# Antibody variants against a Campylobacter XRE family regulator

The target is an XRE family transcriptional regulator from Campylobacter, possibly one domain of it.

Target sequence: MQSFKWQISKRLKQAMRERDIDNLTLVRRTDELYSRSHPGHDEDMRAEVYTVLDEYAPNVDIEIFDLVCKILDVKIELGKDA

Starting antibody Fv: VH: EVQLVESGGGLVQPGGSLRLSCAASGYIYSSDQIHWVRQAPGKGLEWIGGIQLGDGQTIFSPKFKGRFTISADTSKNTAYLQMNSLRAEDTAVYYCARDRGTGIFYYWGQGTLVTVSS VL: DIQMTQSPSSLSASVGDRVTITCRASSSSFPGSVHWYQQKPGKAPKLLIYSAQYLKSGVPSRFSGSRSGTDFTLTISSLQPEDFATYYCQQYSSGITFGQGTKVEIK

Here is the predicted structure of the unmutated complex.
Amino acid sequence: MQSFKWQISKRLKQAMRERDIDNLTLVRRTDELYSRSHPGHDEDMRAEVYTVLDEYAPNVDIEIFDLVCKILDVKIELGKDA
Amino acid sequence: EVQLVESGGGLVQPGGSLRLSCAASGYIYSSDQIHWVRQAPGKGLEWIGGIQLGDGQTIFSPKFKGRFTISADTSKNTAYLQMNSLRAEDTAVYYCARDRGTGIFYYWGQGTLVTVSS
Amino acid sequence: DIQMTQSPSSLSASVGDRVTITCRASSSSFPGSVHWYQQKPGKAPKLLIYSAQYLKSGVPSRFSGSRSGTDFTLTISSLQPEDFATYYCQQYSSGITFGQGTKVEIK
Repeated sequence: MQSFKWQISKRLKQAMRERDIDNLTLVRRTDELYSRSHPGHDEDMRAEVYTVLDEYAPNVDIEIFDLVCKILDVKIELGKDA
Repeated sequence: EVQLVESGGGLVQPGGSLRLSCAASGYIYSSDQIHWVRQAPGKGLEWIGGIQLGDGQTIFSPKFKGRFTISADTSKNTAYLQMNSLRAEDTAVYYCARDRGTGIFYYWGQGTLVTVSS
Repeated sequence: DIQMTQSPSSLSASVGDRVTITCRASSSSFPGSVHWYQQKPGKAPKLLIYSAQYLKSGVPSRFSGSRSGTDFTLTISSLQPEDFATYYCQQYSSGITFGQGTKVEIK
């Protein structure tokens, strides 16, 4: 059985194809949003974005994960009876 | 860019204590983690533990829990490694490294040498 | 904890050689990935490859990484003089562990 992270990463890559967004564009848009709440930010977030997209990377920067989901309009909801 | 500088290494007798510092420069986020990794002479890398700067939560290798503690002072962008009951096998270069929760150590300090001998 | 076993422990190679280093997780159910570091004598490690396959910015394209199940591979397609170093793999799951290292020496 593939992990939740694996399934979410596959869905995010599908959303990128649907919206015609490539990796570098996603990184750029993530950096832009991240910089709004982190005004001293001067690092590119490529590795953080790529680990969100990588189905075999179970550990992520959770803030970057949230931003990627927002950019790609992918909504994740928690079930009540999990 | 983020830079990390370790300090506080030196010569100490067995049974002694030592506190290492890892001072970060550049912009450090509250979600950032500072990790300690050591390397005995001629040996490989060994992870000790880490701390998330914003909330002080720590994680330790089971080998080091109890003798070593990790703390941080976010007003100084500094993490600390407190080492107690030191033994000869604790002789090593001690590095600090930065992680953003991914397990990826992008930035490393230069290391500080701790020598435990009589 | 997941242990990472590197193979070989050392190798001798000439400039221009293709070099392959492997890193194997102790559990076939290992859920994570590995990162690769290069270390030269007297220096701190530096990141080469993260999440098995992605090059850190500035790392030459002769370095590559791949995975097959829980076996991870670092390849240097044409060894250069500056590549003689010790290489470590590193995993992060419930904790962090490094492989024992692979020393690449000049033949």

The site combines a loop from H38 to M45, a helical stretch including A47, E48 and Y50, and a loop from D54 to D61. It is rich in acidic and aromatic residues. Target residues have no prefix, while H: and L: mark the binder's heavy and light chains, each numbered sequentially. Every structure and outcome here is computed, not measured.

## 1. H:Y29F and H:G101S

Against the starting design, this variant ties on predicted affinity. In CDR-H1, H:Y29 lies against Y34, H38 and H41 and hydrogen-bonds to H41. Phenylalanine keeps only the H38 contact, at no evident net cost. H:S101, in CDR-H3, merely grazes the target. The start remains the incumbent.

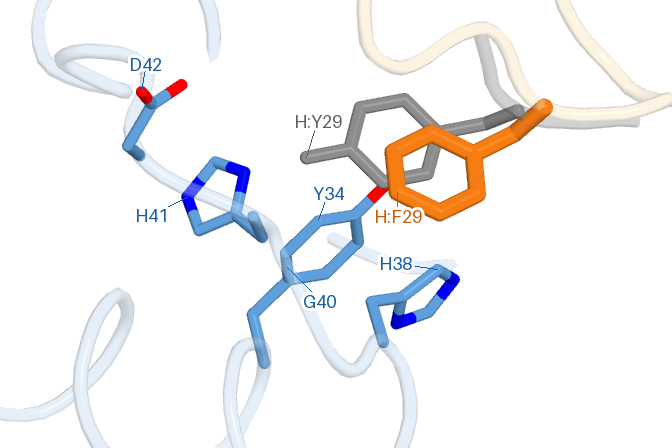
H:Y29F near Y34, H38 and H41, with the old side chain gray, the new one orange and target residues blue. The close-ups each come from a single predicted structure, whose polar contacts are dashed; the text counts only contacts that most of the models share.

## 2. H:S31N and H:Y106Q

According to the prediction, this pair makes the binder better at holding the target. H:N31 hydrogen-bonds to D61, where serine had no steady contact. H:Q106 gives up tyrosine's contact with A47 but still bonds to E48, and H:Y29 gains bonds to the backbone of D42 and E43. Amide donors plausibly suit these carboxylates, though neither mutation is isolated. Both carry forward.

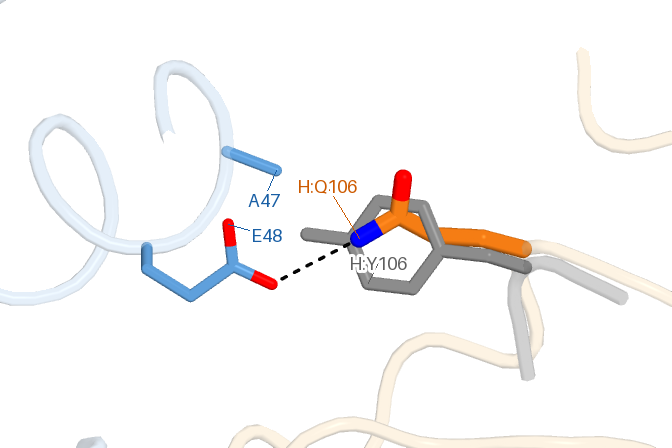
H:Y106Q beside A47 and E48.

## 3. L:Y50N and L:Y54N

This variant's engagement with the target likely fades sharply. Framework residue L:Y50 and CDR-L2 residue L:Y54 both rest against the target's Y50. L:N50 touches only A47, while L:N54 still reaches Y50. Small polar groups probably cover this aromatic patch poorly. The incumbent stays.

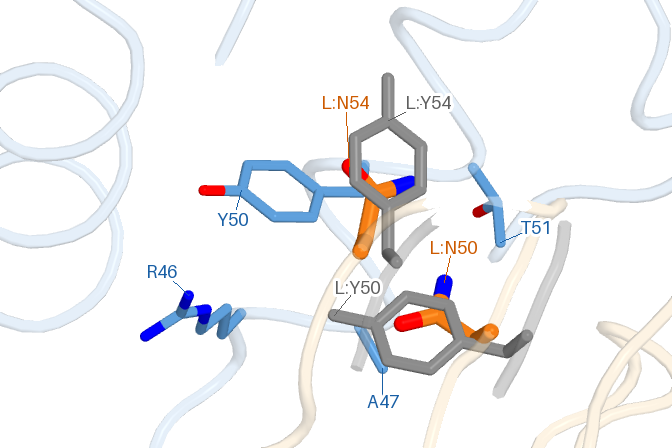
L:Y50N and L:Y54N near A47 and Y50.

## 4. H:R100Q and L:Y92H

Predicted affinity after these mutations is greatly reduced. H:R100, in CDR-H3, lies along M45, bonds to the D44 backbone and forms a salt bridge with E48. Glutamine trades all this for a hydrogen bond to D61. L:H92 adds bonds to N59, so the lost charge is the likelier cause. Neither is kept.

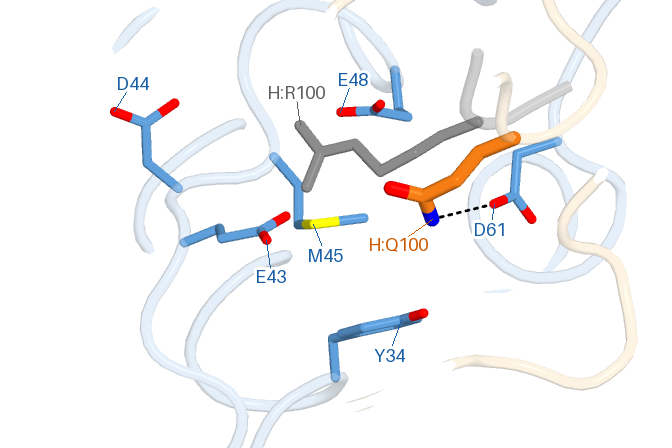
H:R100Q near D44, M45, E48 and D61.

## 5. H:Y29F and H:Q106Y

For this variant, the modelled interface binds worse. H:F29 still touches Y34 and H41 but, without a hydroxyl, loses the bonds to D42 and E43. The restored H:Y106 finds no steady partner in place of E48. Either loss could matter, although H:Y29F was tolerated in variant 1. Both are dropped.

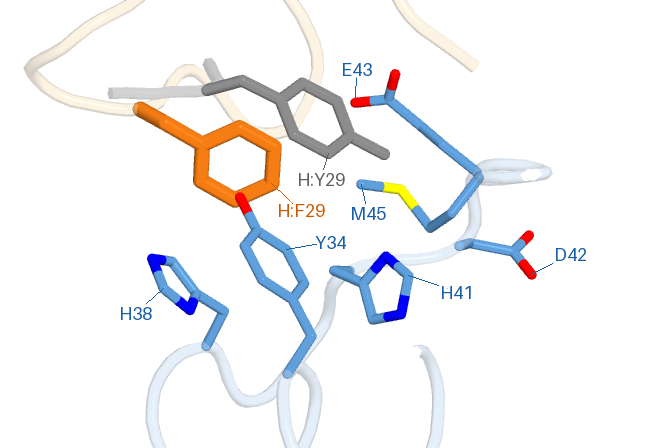
H:Y29F near Y34, H41, D42 and E43.

## 6. H:N31T and H:R100W

Compared with the incumbent, this pair is predicted to be far weaker. The model cannot place the binder reliably, so its new contacts are unknown. The mutations remove the amide that bonded to D61 and the charge that paired with E48, which may explain the drop. The incumbent stays.

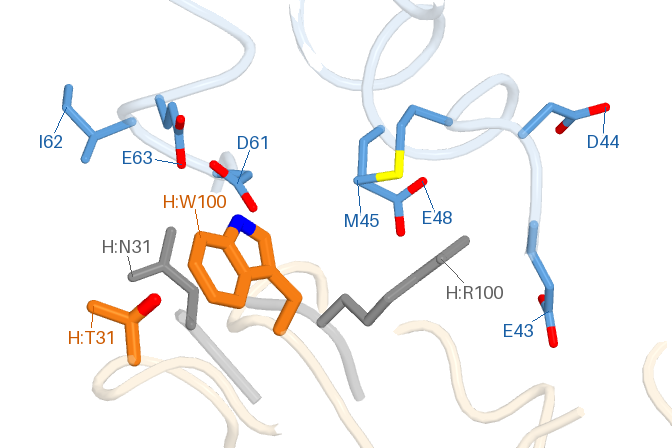
H:R100W and H:N31T near E48 and D61, with the variant laid onto the earlier design's pose.

## 7. H:Y27R and L:S51G

Against the incumbent, this variant ties on predicted affinity. H:Y27 covers H38, G40 and H41, whereas arginine bonds to the P39 backbone, perhaps an even trade. Position L:51 only brushes D54, with either side chain. Neither mutation is kept.

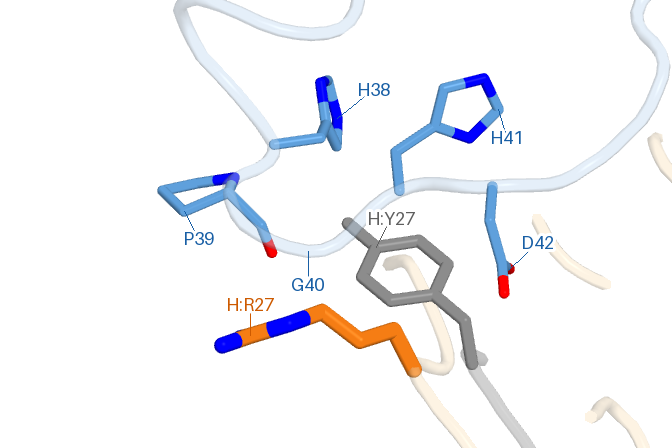
H:Y27R beside the loop from H38 to D42.

## 8. L:P31E and L:S33R

According to the prediction, these CDR-L1 mutations make the binder much worse at holding the target. Where serine only skimmed the surface, L:R33 forms a salt bridge with D54 and leans on Y56 and A57. L:E31, like proline, scarcely reaches Y56. These contacts do not explain the loss, though H:Y29 also loses its backbone bonds. Both are dropped.

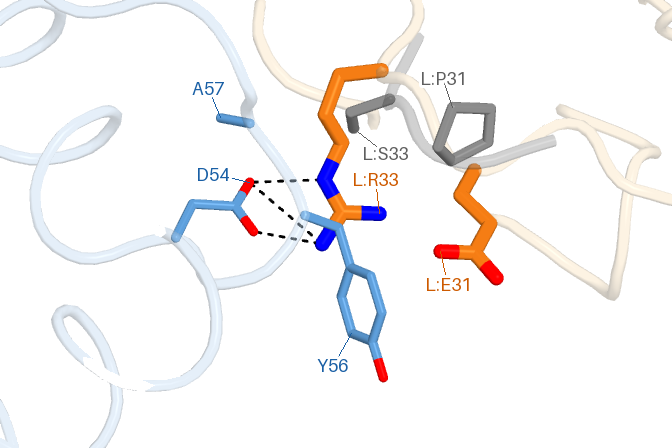
L:S33R and L:P31E near D54, Y56 and A57.

## 9. H:G101S and L:Y50W

This variant's engagement with the target likely fades. L:W50 keeps A47 and Y50 and adds R46, while H:S101 stays marginal. H:Y29 again loses its backbone bonds, so the larger ring may shift the fit. The incumbent stays.

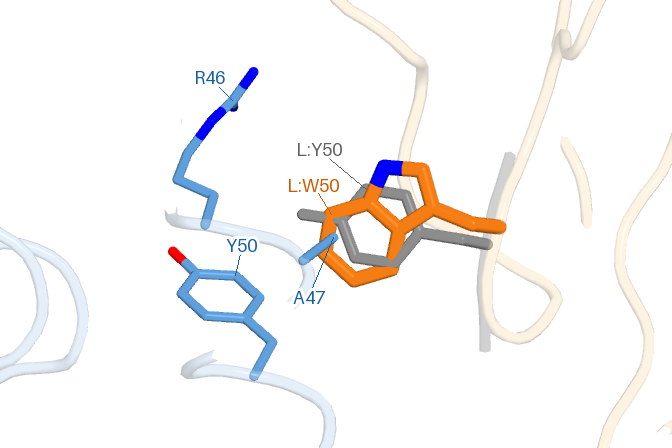
L:Y50W against R46, A47 and Y50.

## 10. H:T102S and H:Y107D

Predicted affinity after these CDR-H3 mutations is reduced. Without threonine's methyl group, H:S102 keeps T51 but loses E48. H:Y107 touched and hydrogen-bonded to E43, and aspartate puts a negative charge beside it instead. Repulsion and thinner packing may both contribute. Neither is kept.

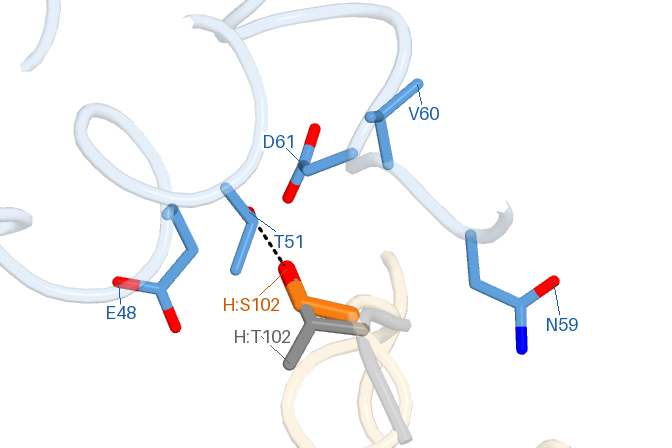
H:T102S near E48 and T51.

## 11. H:D32I and H:G101S

For this variant, the modelled interface binds better. The backbone of H:S101 now hydrogen-bonds to that of V60, and H:R98 regains its starting salt bridge with E43. Neither residue at H:32 makes steady contact, but removing an acid may help near this acidic surface or reshape the loops. H:G101S brought no gain in variants 1 and 9, so the combination may matter. Both carry forward.

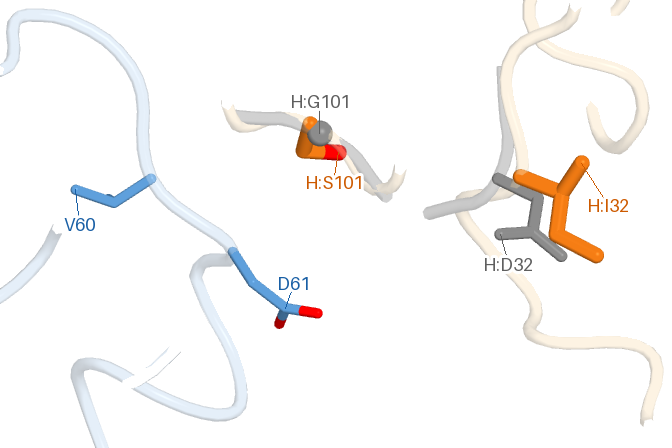
H:G101S and H:D32I, shown with V60 and D61.

## 12. H:Y27F and H:R100T

Compared with the new incumbent, this pair is predicted to be far weaker. H:F27 leaves H38, G40 and H41. H:T100 bonds to E48 but cannot replace arginine's salt bridge, which in this incumbent is with D61. The H:S101 bond to V60 also disappears. Lost charge is again a plausible cause, and both mutations are dropped.

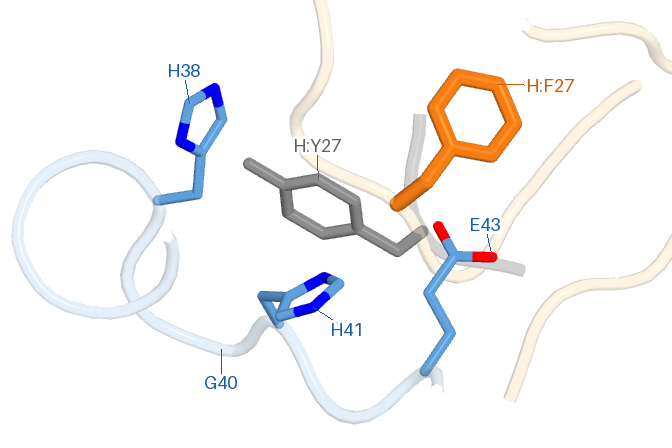
H:Y27F near H38, G40, H41 and E43.

## 13. H:T102K and L:S51R

Against the incumbent, this variant loses heavily on predicted affinity. No trustworthy binding arrangement emerges. In the incumbent, H:T102 nestles against E48 and T51, and L:S51 bonds to D54. Long side chains may not fit here, despite their complementary charge. The incumbent stays.

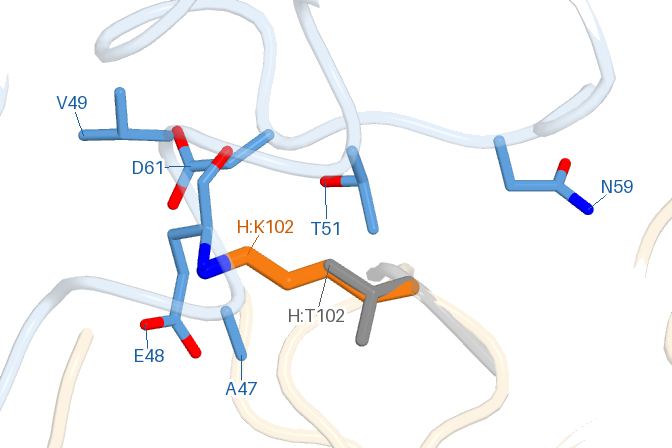
H:T102K near E48 and T51, with the variant laid onto the earlier design's pose.

## 14. H:Y27L and H:R98Y

According to the prediction, this pair makes the binder much worse at holding the target. H:L27 retains only G40 of the tyrosine's partners. H:Y98 replaces the E43 salt bridge with a neutral hydrogen bond, and H:Y29 slips off H41 and E43. Either mutation could be loosening the hold on this loop. Neither is kept.

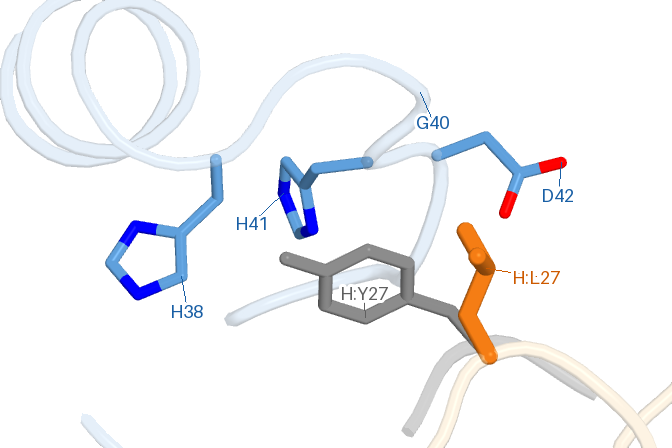
H:Y27L near H38, G40 and H41.

## 15. H:Y29E and H:R100N

This variant's engagement with the target likely fades sharply. H:E29 exchanges Y34, H41 and E43 for a bond to H38. H:N100 bonds to E43 and E48 but loses the D61 salt bridge. Both make the binder more negative, which probably suits this site poorly. The incumbent stays.

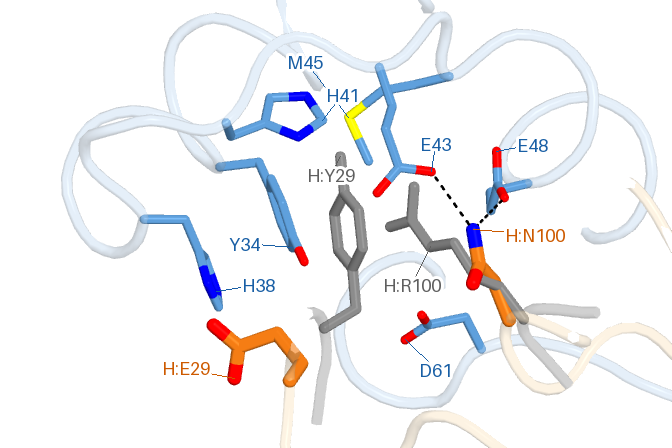
H:R100N and H:Y29E near H38, E43, E48 and D61.

## 16. L:P31L and L:S51T

Predicted affinity after these mutations is essentially unchanged. L:L31 only brushes the target. L:T51 rests against D54 and A57 without serine's hydrogen bond, while L:Q53 and L:Y54 pick up bonds to D54, perhaps compensating. Neither mutation is kept.

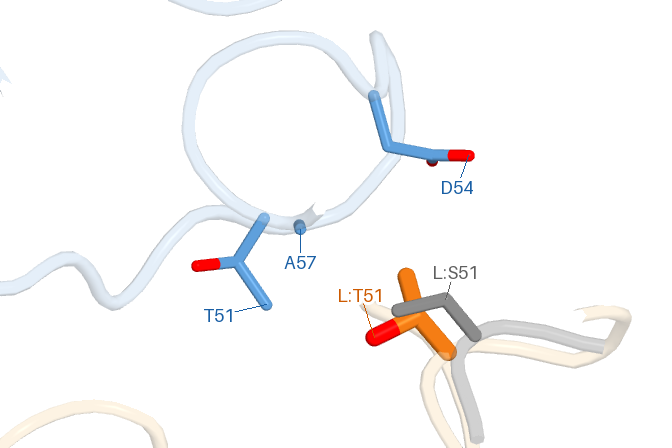
L:S51T beside D54 and A57.

## 17. H:N31H and H:S101Y

For this variant, the modelled interface binds worse. H:H31 loses the hydrogen bond to D61, and H:Y101 loses the backbone bond to V60. Both rings hardly touch the target, suggesting that compact polar residues fit this loop better. The incumbent stays.

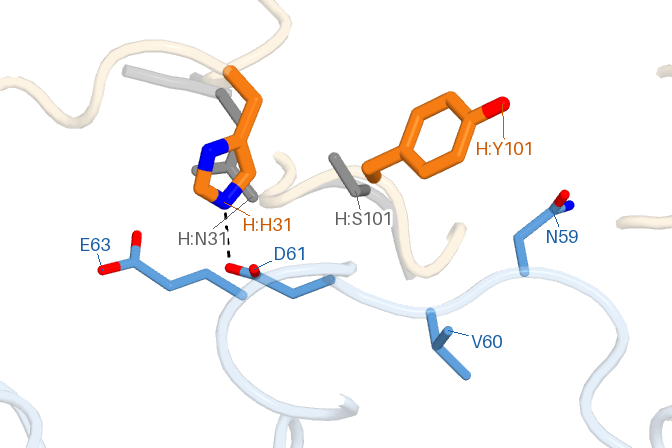
H:S101Y and H:N31H near N59, V60 and D61.

## The best design and what the target wants

Variant 11 is the best overall, carrying H:S31N, H:D32I, H:G101S and H:Y106Q. It is predicted to bind far better than the start, with moderate confidence in the modelled interface.

Final sequence: VH: EVQLVESGGGLVQPGGSLRLSCAASGYIYSNIQIHWVRQAPGKGLEWIGGIQLGDGQTIFSPKFKGRFTISADTSKNTAYLQMNSLRAEDTAVYYCARDRSTGIFQYWGQGTLVTVSS VL: DIQMTQSPSSLSASVGDRVTITCRASSSSFPGSVHWYQQKPGKAPKLLIYSAQYLKSGVPSRFSGSRSGTDFTLTISSLQPEDFATYYCQQYSSGITFGQGTKVEIK

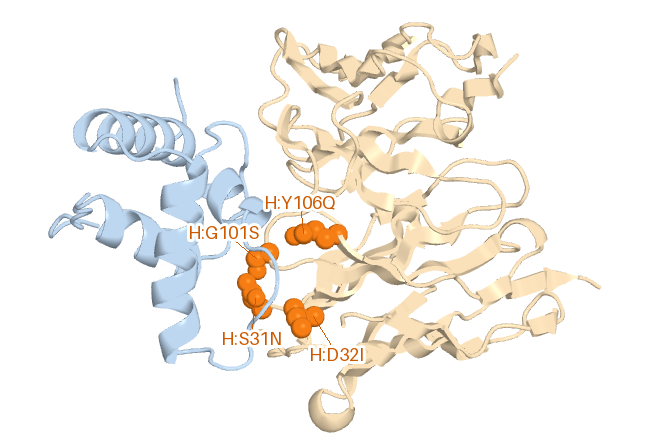
The whole final complex, with the target pale blue, the binder pale orange and side chains that differ from the start as orange spheres.

Mutations always come in pairs, so preferences at single positions are inferences. The predictions most consistently favor arginine at H:100, facing E48 and D61: every variant replacing it fares far worse. They also favor arginine at H:98 opposite E43, amide donors at H:31 and H:106, and serine at H:101 together with isoleucine at H:32.

Around this polar center, they favor tyrosines at H:27 and H:29 along the H38 to E43 loop, with some tolerance for arginine and phenylalanine respectively. Tyrosines at L:50 and L:54 suit the target's Y50, threonine at H:102 suits E48 and T51, and L:51 accepts small side chains.

The predictions argue against new acids at H:29, H:107 or L:31, and against larger side chains at H:101, H:102, L:33 or L:50. Even on this acidic surface, they favor keeping the existing arginines over adding positive charge wherever a carboxylate lies nearby.